Designing a nanobody against a histidine phosphatase family protein from Eubacteriales

Target sequence: MENAITRLYLVRHCQSMGNLQNIFQGQHEYDVSPVGEQQLALLSLRFRNIHLDAIYSSPLQRAAKTAEAINVYHNLPITPLDDLMEIDVGELEAKPLGDLPALYPVLSRHWNETPQDCVFPGGESMRQVFERASSALRTILAESAGKTVLVASHGCLLRSMACALLYGTVGALPQVVLSGNTSVSEFEVSASGVRVVRMNDLSHLPPELLGDPHQYDLKK

Starting nanobody, numbered sequentially like the target: QVQLVESGGGSVQPGESLRLSCQASGRIVSFLLMAWYRQAPGKQRELVARITNDDFKLYGDSAWGRFTISRDNTRNTVYLQMTSLNVEDTAVYYCNGDTDESGNPESEGSYWGRGTQVTVSS

Backbone model:
Amino acid sequence: MENAITRLYLVRHCQSMGNLQNIFQGQHEYDVSPVGEQQLALLSLRFRNIHLDAIYSSPLQRAAKTAEAINVYHNLPITPLDDLMEIDVGELEAKPLGDLPALYPVLSRHWNETPQDCVFPGGESMRQVFERASSALRTILAESAGKTVLVASHGCLLRSMACALLYGTVGALPQVVLSGNTSVSEFEVSASGVRVVRMNDLSHLPPELLGDPHQYDLKK
Amino acid sequence: QVQLVESGGGSVQPGESLRLSCQASGRIVSFLLMAWYRQAPGKQRELVARITNDDFKLYGDSAWGRFTISRDNTRNTVYLQMTSLNVEDTAVYYCNGDTDESGNPESEGSYWGRGTQVTVSS
């Protein structure tokens, strides 16, 4: 099985009410938005004819519901993993994104320019998220040789997981962009290495269901 | 100073193999990332393969299934084993080493070799 290829899908959860309200959600629960429901219906159709062997998910409902939508035509067990939860944003939870450059200038600059240095007061650092994303990735891949597996999770978590997979170091986070809601990234992984099949693909969504790619730029 | 020196390039026929080597010399430097890039005439430089010091390997589309990157830290050397070569593989191949975590080949911690020509023609 040395050259068995694992096909790995990384999928960011659908739009939540927190995304609609332009806030950091962290590990708090926010309902799926009306746009999010439409995104899920299209995501279900995208995966209906794609073979899957396993689905892993963050336990946070916005991600779990995204995994459930993907699973509609597959009837697989969904394995929750706490390490797949979004970054804990601590005291920044529910603060309007537009206020953050003035209220948290150092955090905002790190978030925009050197995300590996970003630390959320009362929450997690991006380095801590990278560590648990890397651990989850290793666990999933160890169980997945020759299989097709899907991970449903969140913006910061999946950014770190992709960074670990592609670069192996947290310092490369600036090379990996945040993904949009329901974006699909696809990789082939083997003992020989990794190949990117696609990154942050949103082709299942019509233009009216796409988000603003600059929504989380924390600039004045 | 740190120098990266590529070797193993040359002319081959389609279907044949080549092994490129790149050795770092000069003062002791620990590369966190080492990579092979290539540039064909009239095209942009593209990543062929990258390897971390923990042996994580990433391949570009052109290399997947045909090329293997490896490194020997005791000899401070990175290799690219190329098989099933075709005419589209004709390019200058460059070795790159990155001493910081940035992953950015344009950073100050990034070092480049002068390149070695690979030509595939019948």

All structures and binding effects here are computed predictions rather than laboratory measurements.

Step 1. The first replacement is Y59T, in the binder's CDR2. Y59 rests on target G193, hydrogen-bonds to the backbone of S192 and pairs backbone to backbone with V194. Y59T is predicted to impair binding, so the starting design remains the incumbent. The variant has no reliable docked position. A short, polar threonine may cover this target strand too poorly.

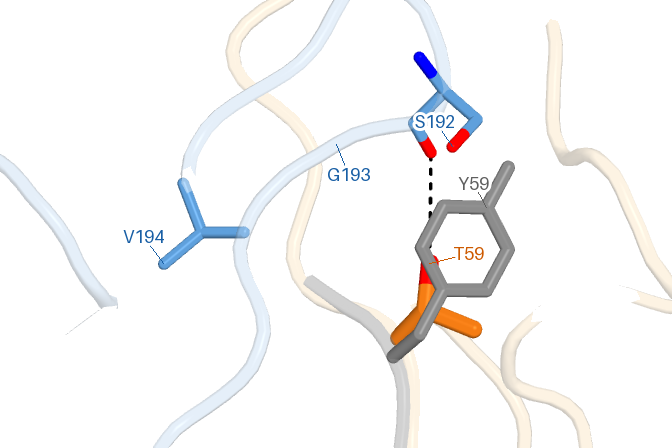
Y59T beside target S192, G193 and V194, with the old side chain gray, the new one orange and target residues blue. Here and below, any dashes link polar atoms that lie close in one sampled model; the text counts only contacts that most of the models share.

Step 2. S102R changes a CDR3 serine that only grazes target G171, A172 and Q175. It likely favors complex formation strongly, and becomes the incumbent. R102 lies against target P174 and Q175 and makes a backbone hydrogen bond to Q175. Binder R50 gains a hydrogen bond to target Y167, while binder E101 loses its bonds to G171 and A172. Arginine's long side chain probably reaches helical surface that serine cannot.

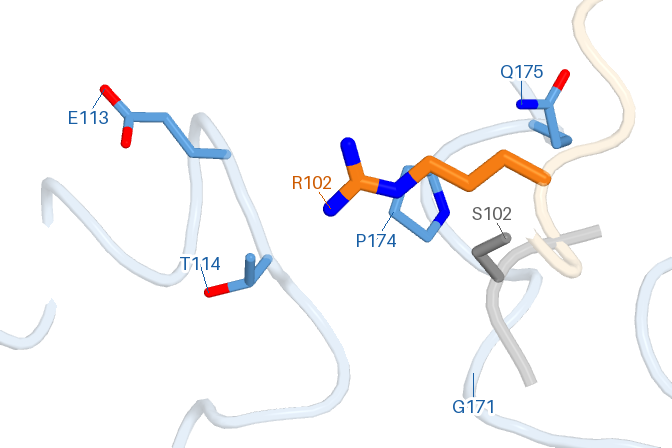
S102R with target G171, P174 and Q175.

Step 3. R50S shortens a CDR2 arginine that hydrogen-bonds to the backbone of target L166 and both bonds to and leans on Y167. Binding-wise, the variant is predicted to be badly impaired, and it is dropped. Its placement on the target is uncertain. Serine presumably lacks the reach to provide both a hydrogen-bond donor and a surface for the tyrosine.

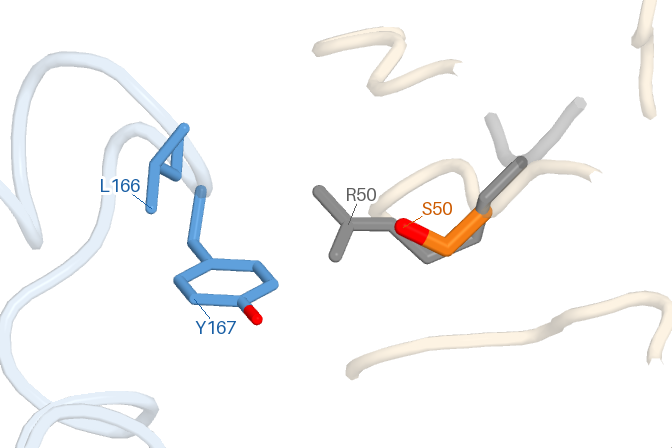
R50S with target L166 and Y167.

Step 4. T52M replaces a CDR2 threonine that also sits against target Y167. Were the binder to take it on, the expected result would be a large loss of binding, so T52 stays. No dependable complex emerges. The space beside Y167 may be too tight for a longer side chain.

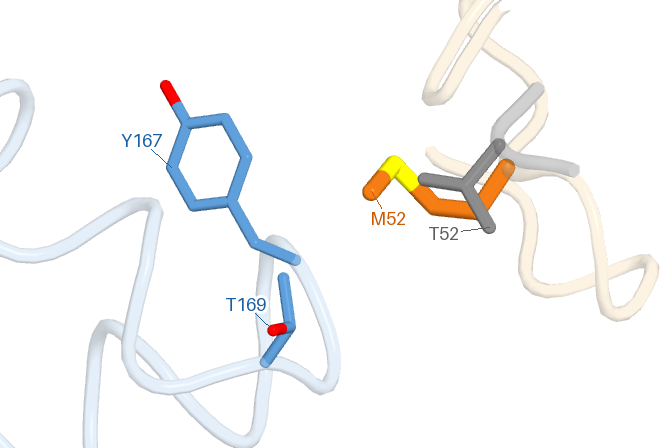
T52M near target Y167 and T169.

Step 5. F56E and S110D come together. F56, in CDR2, covers target Y167 and G168, while S110, in CDR3, has no lasting contact. My guess is that the pair greatly weakens binding, and the incumbent stands. The variant does not dock convincingly. Putting a charge where a nonpolar ring meets Y167 is a plausible cause, but the two effects cannot be separated.

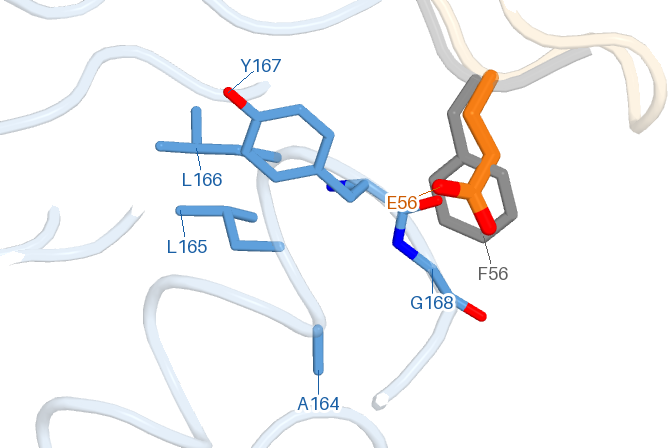
F56E, laid onto the earlier design's pose, near target L166, Y167 and G168.

Step 6. L58M is combined with N104L. In CDR2, L58 touches target V194; in CDR3, N104 just brushes Q175. The pair is predicted to impair binding severely and is set aside. M58 meets target L166 and V196 instead, L104 barely reaches P174, and binder R102 stops packing against Q175. Both loops alter their contacts, so neither replacement can be singled out.

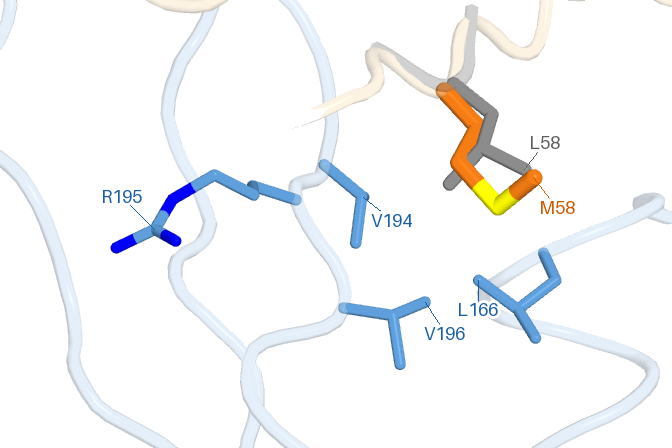
L58M among target L166, V194 and V196.

Step 7. R50M and E101Y change the arginine that holds target L166 and Y167 and a CDR3 glutamate resting on target G171. Together they likely disfavor complex formation strongly, and neither is kept. The model finds no trustworthy arrangement. Methionine has length but cannot donate arginine's hydrogen bonds, which fits step 3, although the bulky tyrosine may also contribute.

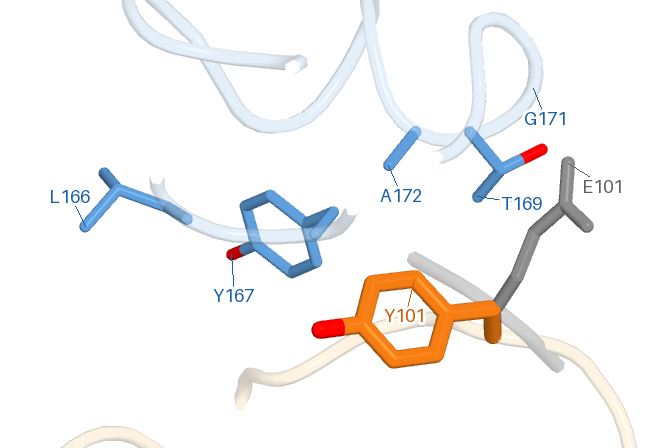
E101Y, laid onto the earlier design's pose, near target T169, G171 and A172.

Step 8. L58P and Y59K alter neighbors: L58 touches target V194, and Y59 lies on G193 while pairing with the V194 backbone. Predicted binding is much poorer, and the incumbent is unchanged. The variant has no well-defined position. Proline lacks a backbone NH and tends to distort strands, so it may spoil the pairing on either side of it. The lysine's share is unknown.

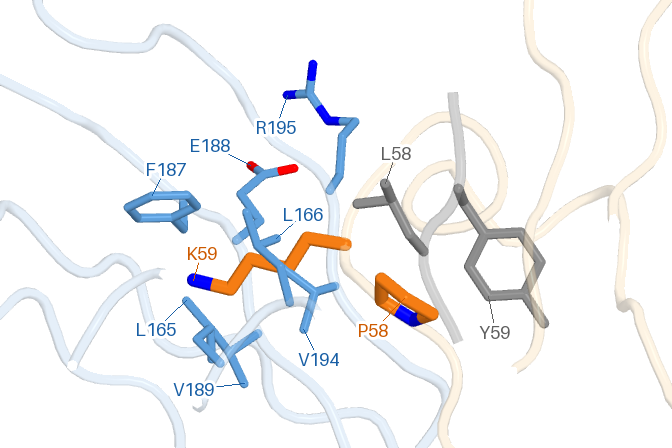
L58P and Y59K, laid onto the earlier design's pose, near target L166, E188, V194 and R195.

Step 9. F56V comes with G103M. F56 covers target Y167 and G168, and G103, in CDR3, hardly touches Q175. With both, the expected result is an improvement in binding, and this variant becomes the incumbent. V56 keeps the Y167 contact, and M103 settles against target Y167 and T169. Binder R50 loses its hydrogen bond to Y167, and R102 its packing on Q175. Added nonpolar cover around Y167 may outweigh those losses, though neither replacement is tested alone.

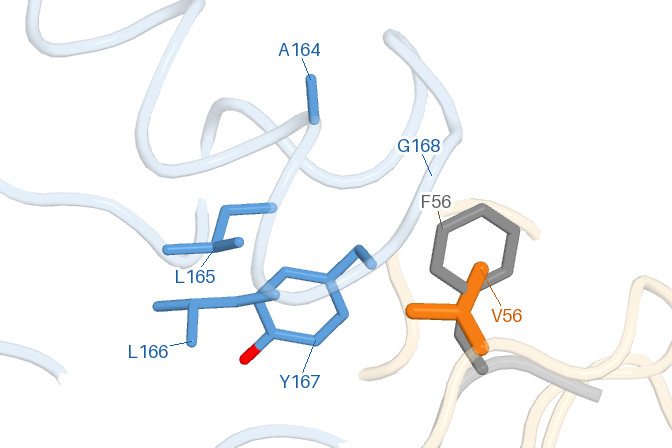
F56V beside target L166, Y167 and G168.

Step 10. R50E is paired with N104L. R50 still bonds to the backbone of target L166 and leans on Y167, and N104 now rests on Q175. I expect the pair to weaken binding greatly, and it is discarded. The docking is unreliable. Glutamate reverses the charge and cannot donate a hydrogen bond to a backbone carbonyl. N104L also appears in step 6, however, so either change could be responsible.

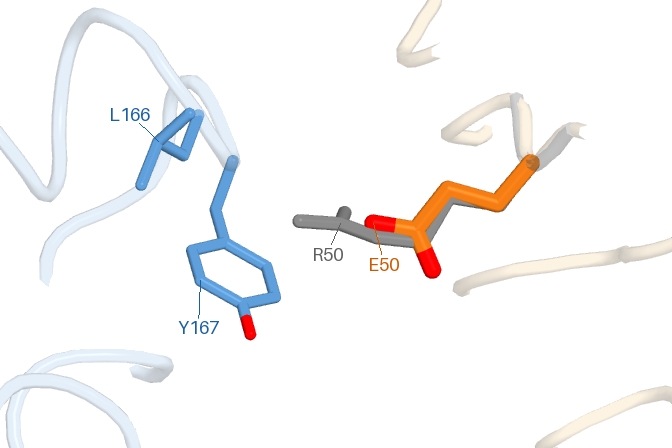
R50E, laid onto the earlier design's pose, with target L166 and Y167.

Step 11. D98V replaces a CDR3 aspartate that makes no steady contact with the target. It is predicted to improve binding and joins the incumbent. V98 makes no steady contact either, so the interface does not explain the gain. An effect on the shape of CDR3 is possible, but that is conjecture.

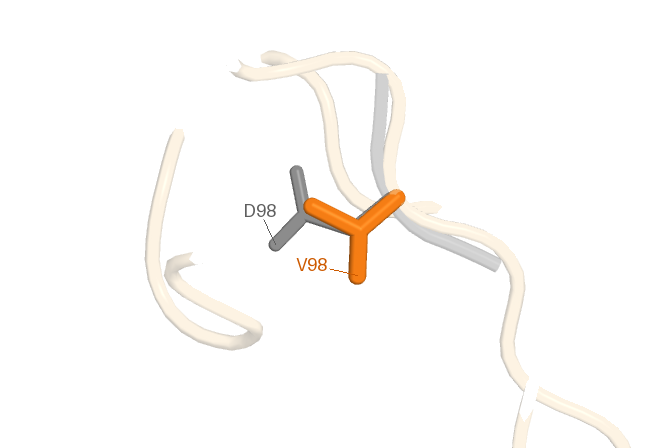
D98V, with no target residue close enough to be drawn.

Step 12. Y59W and M103P are tried together. Y59 meets target G193 and the V194 backbone, while M103 spans target Y167, T169 and A172. The combination likely disfavors complex formation heavily and is not retained. W59 keeps the tyrosine's contacts and adds a hydrogen bond to the backbone of target S192. P103 has no stable contact, and binder R102 loses both P174 and its bond to Q175. The losses cluster in CDR3, which suggests the proline without proving it.

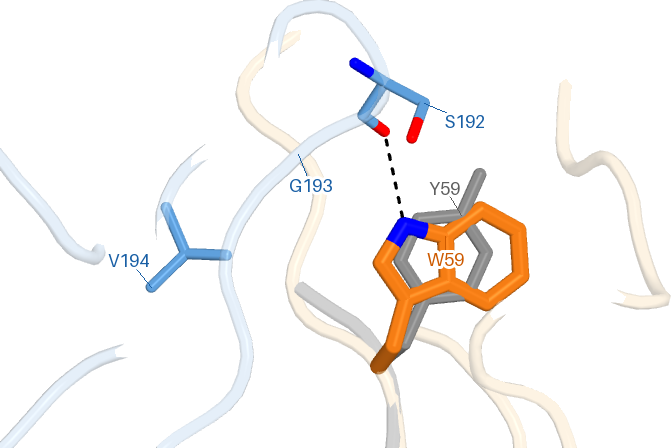
Y59W beside target S192, G193 and V194.

Step 13. L58I swaps the leucine touching target V194 for its isomer. Predicted binding is about the same, so the incumbent keeps L58. I58 contacts both V194 and L166 of the target. This greasy patch seems to accept either branched side chain, and the extra contact brings no clear benefit.

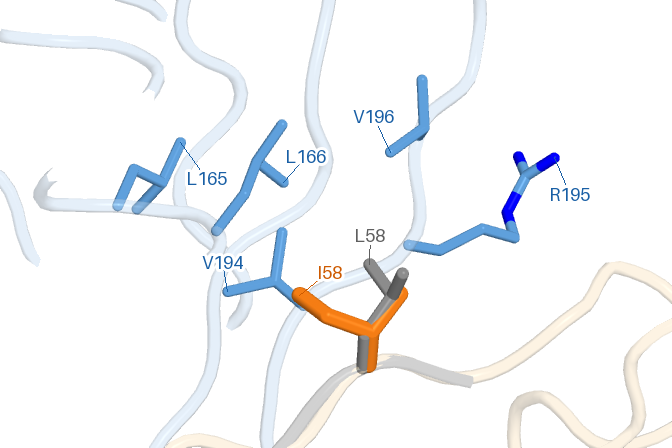
L58I among target L166, V194 and V196.

Step 14. Y59L removes the ring lying on target G193, at a position that pairs with the V194 backbone. The expected result is essentially no change in binding, and Y59 stays. L59 preserves the backbone pairing and packs against target S192. An aromatic ring therefore looks dispensable. Read alongside step 1, this suggests that enough nonpolar bulk is what matters.

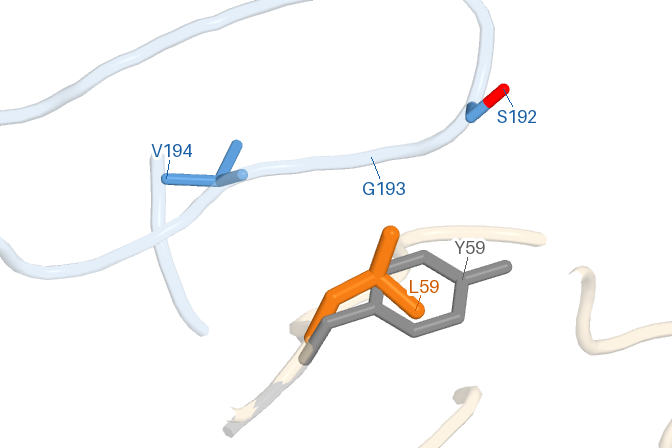
Y59L beside target S192, G193 and V194.

Step 15. V56L enlarges the valine resting on target Y167. My guess is that it leaves binding roughly unchanged, and V56 is kept. L56 spreads over target L165, L166 and Y167, but binder R102 loses its backbone hydrogen bond to Q175. The gain and loss may offset each other.

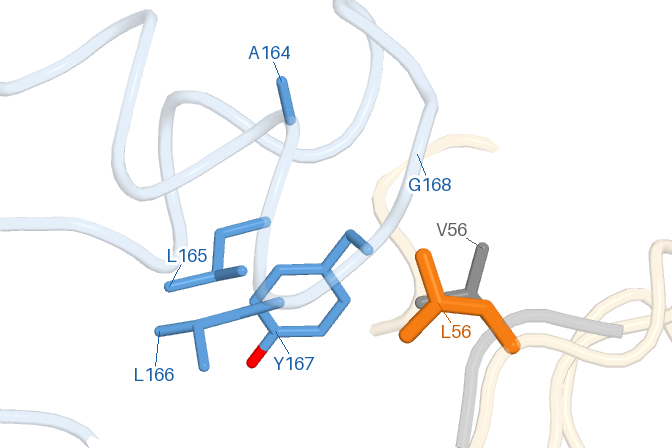
V56L beside target L165, L166 and Y167.

Step 16. T52F puts an aromatic ring in place of the threonine against target Y167. It is predicted to impair binding sharply and is dropped. No credible docked position results. As with methionine in step 4, crowding is the likely reason.

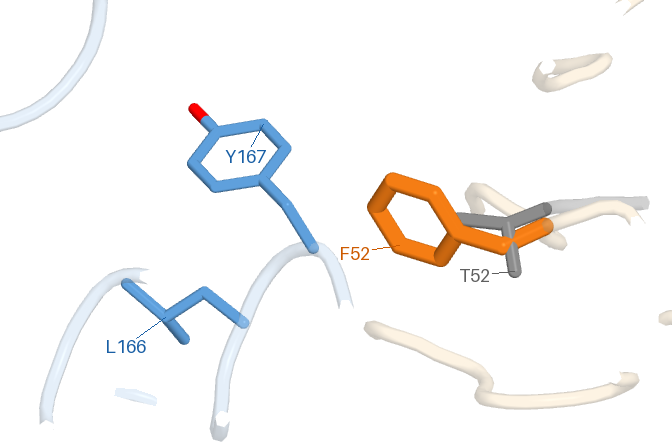
T52F with target L166 and Y167.

The best design carries F56V, D98V, S102R and G103M. Its predicted binding is far better than the starting design's, and its interface is modelled with confidence.

Final sequence: QVQLVESGGGSVQPGESLRLSCQASGRIVSFLLMAWYRQAPGKQRELVARITNDDVKLYGDSAWGRFTISRDNTRNTVYLQMTSLNVEDTAVYYCNGVTDERMNPESEGSYWGRGTQVTVSS

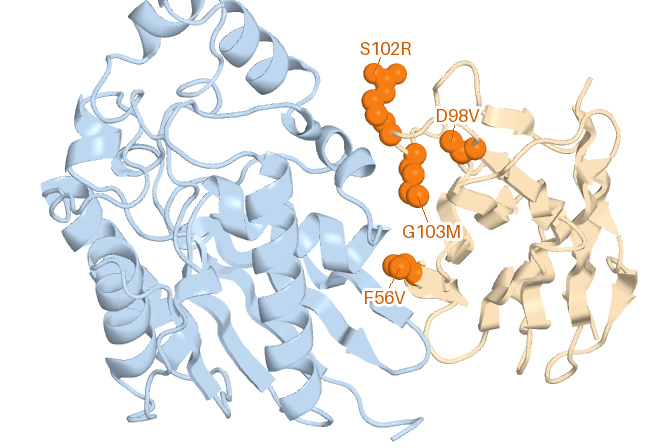
The final complex, with the target pale blue, the binder pale orange and side chains that differ from the start as orange spheres.

The predictions favor a binder that surrounds target Y167. That means arginine at binder position 50, bonding to the L166 backbone, a small residue such as threonine at 52, and a nonpolar one such as valine or leucine at 56. Methionine at 103 completes the cover, although its benefit is seen only together with F56V.

Along the target strand, the favored designs pair the backbones of binder K57 and position 59 with V194. Leucine or isoleucine suits 58, and tyrosine or leucine suits 59. In the binder's framework, D61 forms a salt bridge with target R195, and W64 bonds to E188 and lies across G193 to R195; neither is varied here. In CDR3, arginine at 102, reaching target P174 and Q175, gives the largest predicted gain. N104 rests on Q175, and valine is favored over aspartate at 98 without contacting the target.

The predictions argue most clearly against losing R50, enlarging T52 or placing threonine at 59. Proline at 58 or 103, glutamate at 56 and leucine at 104 also look risky, though each is seen only alongside another replacement.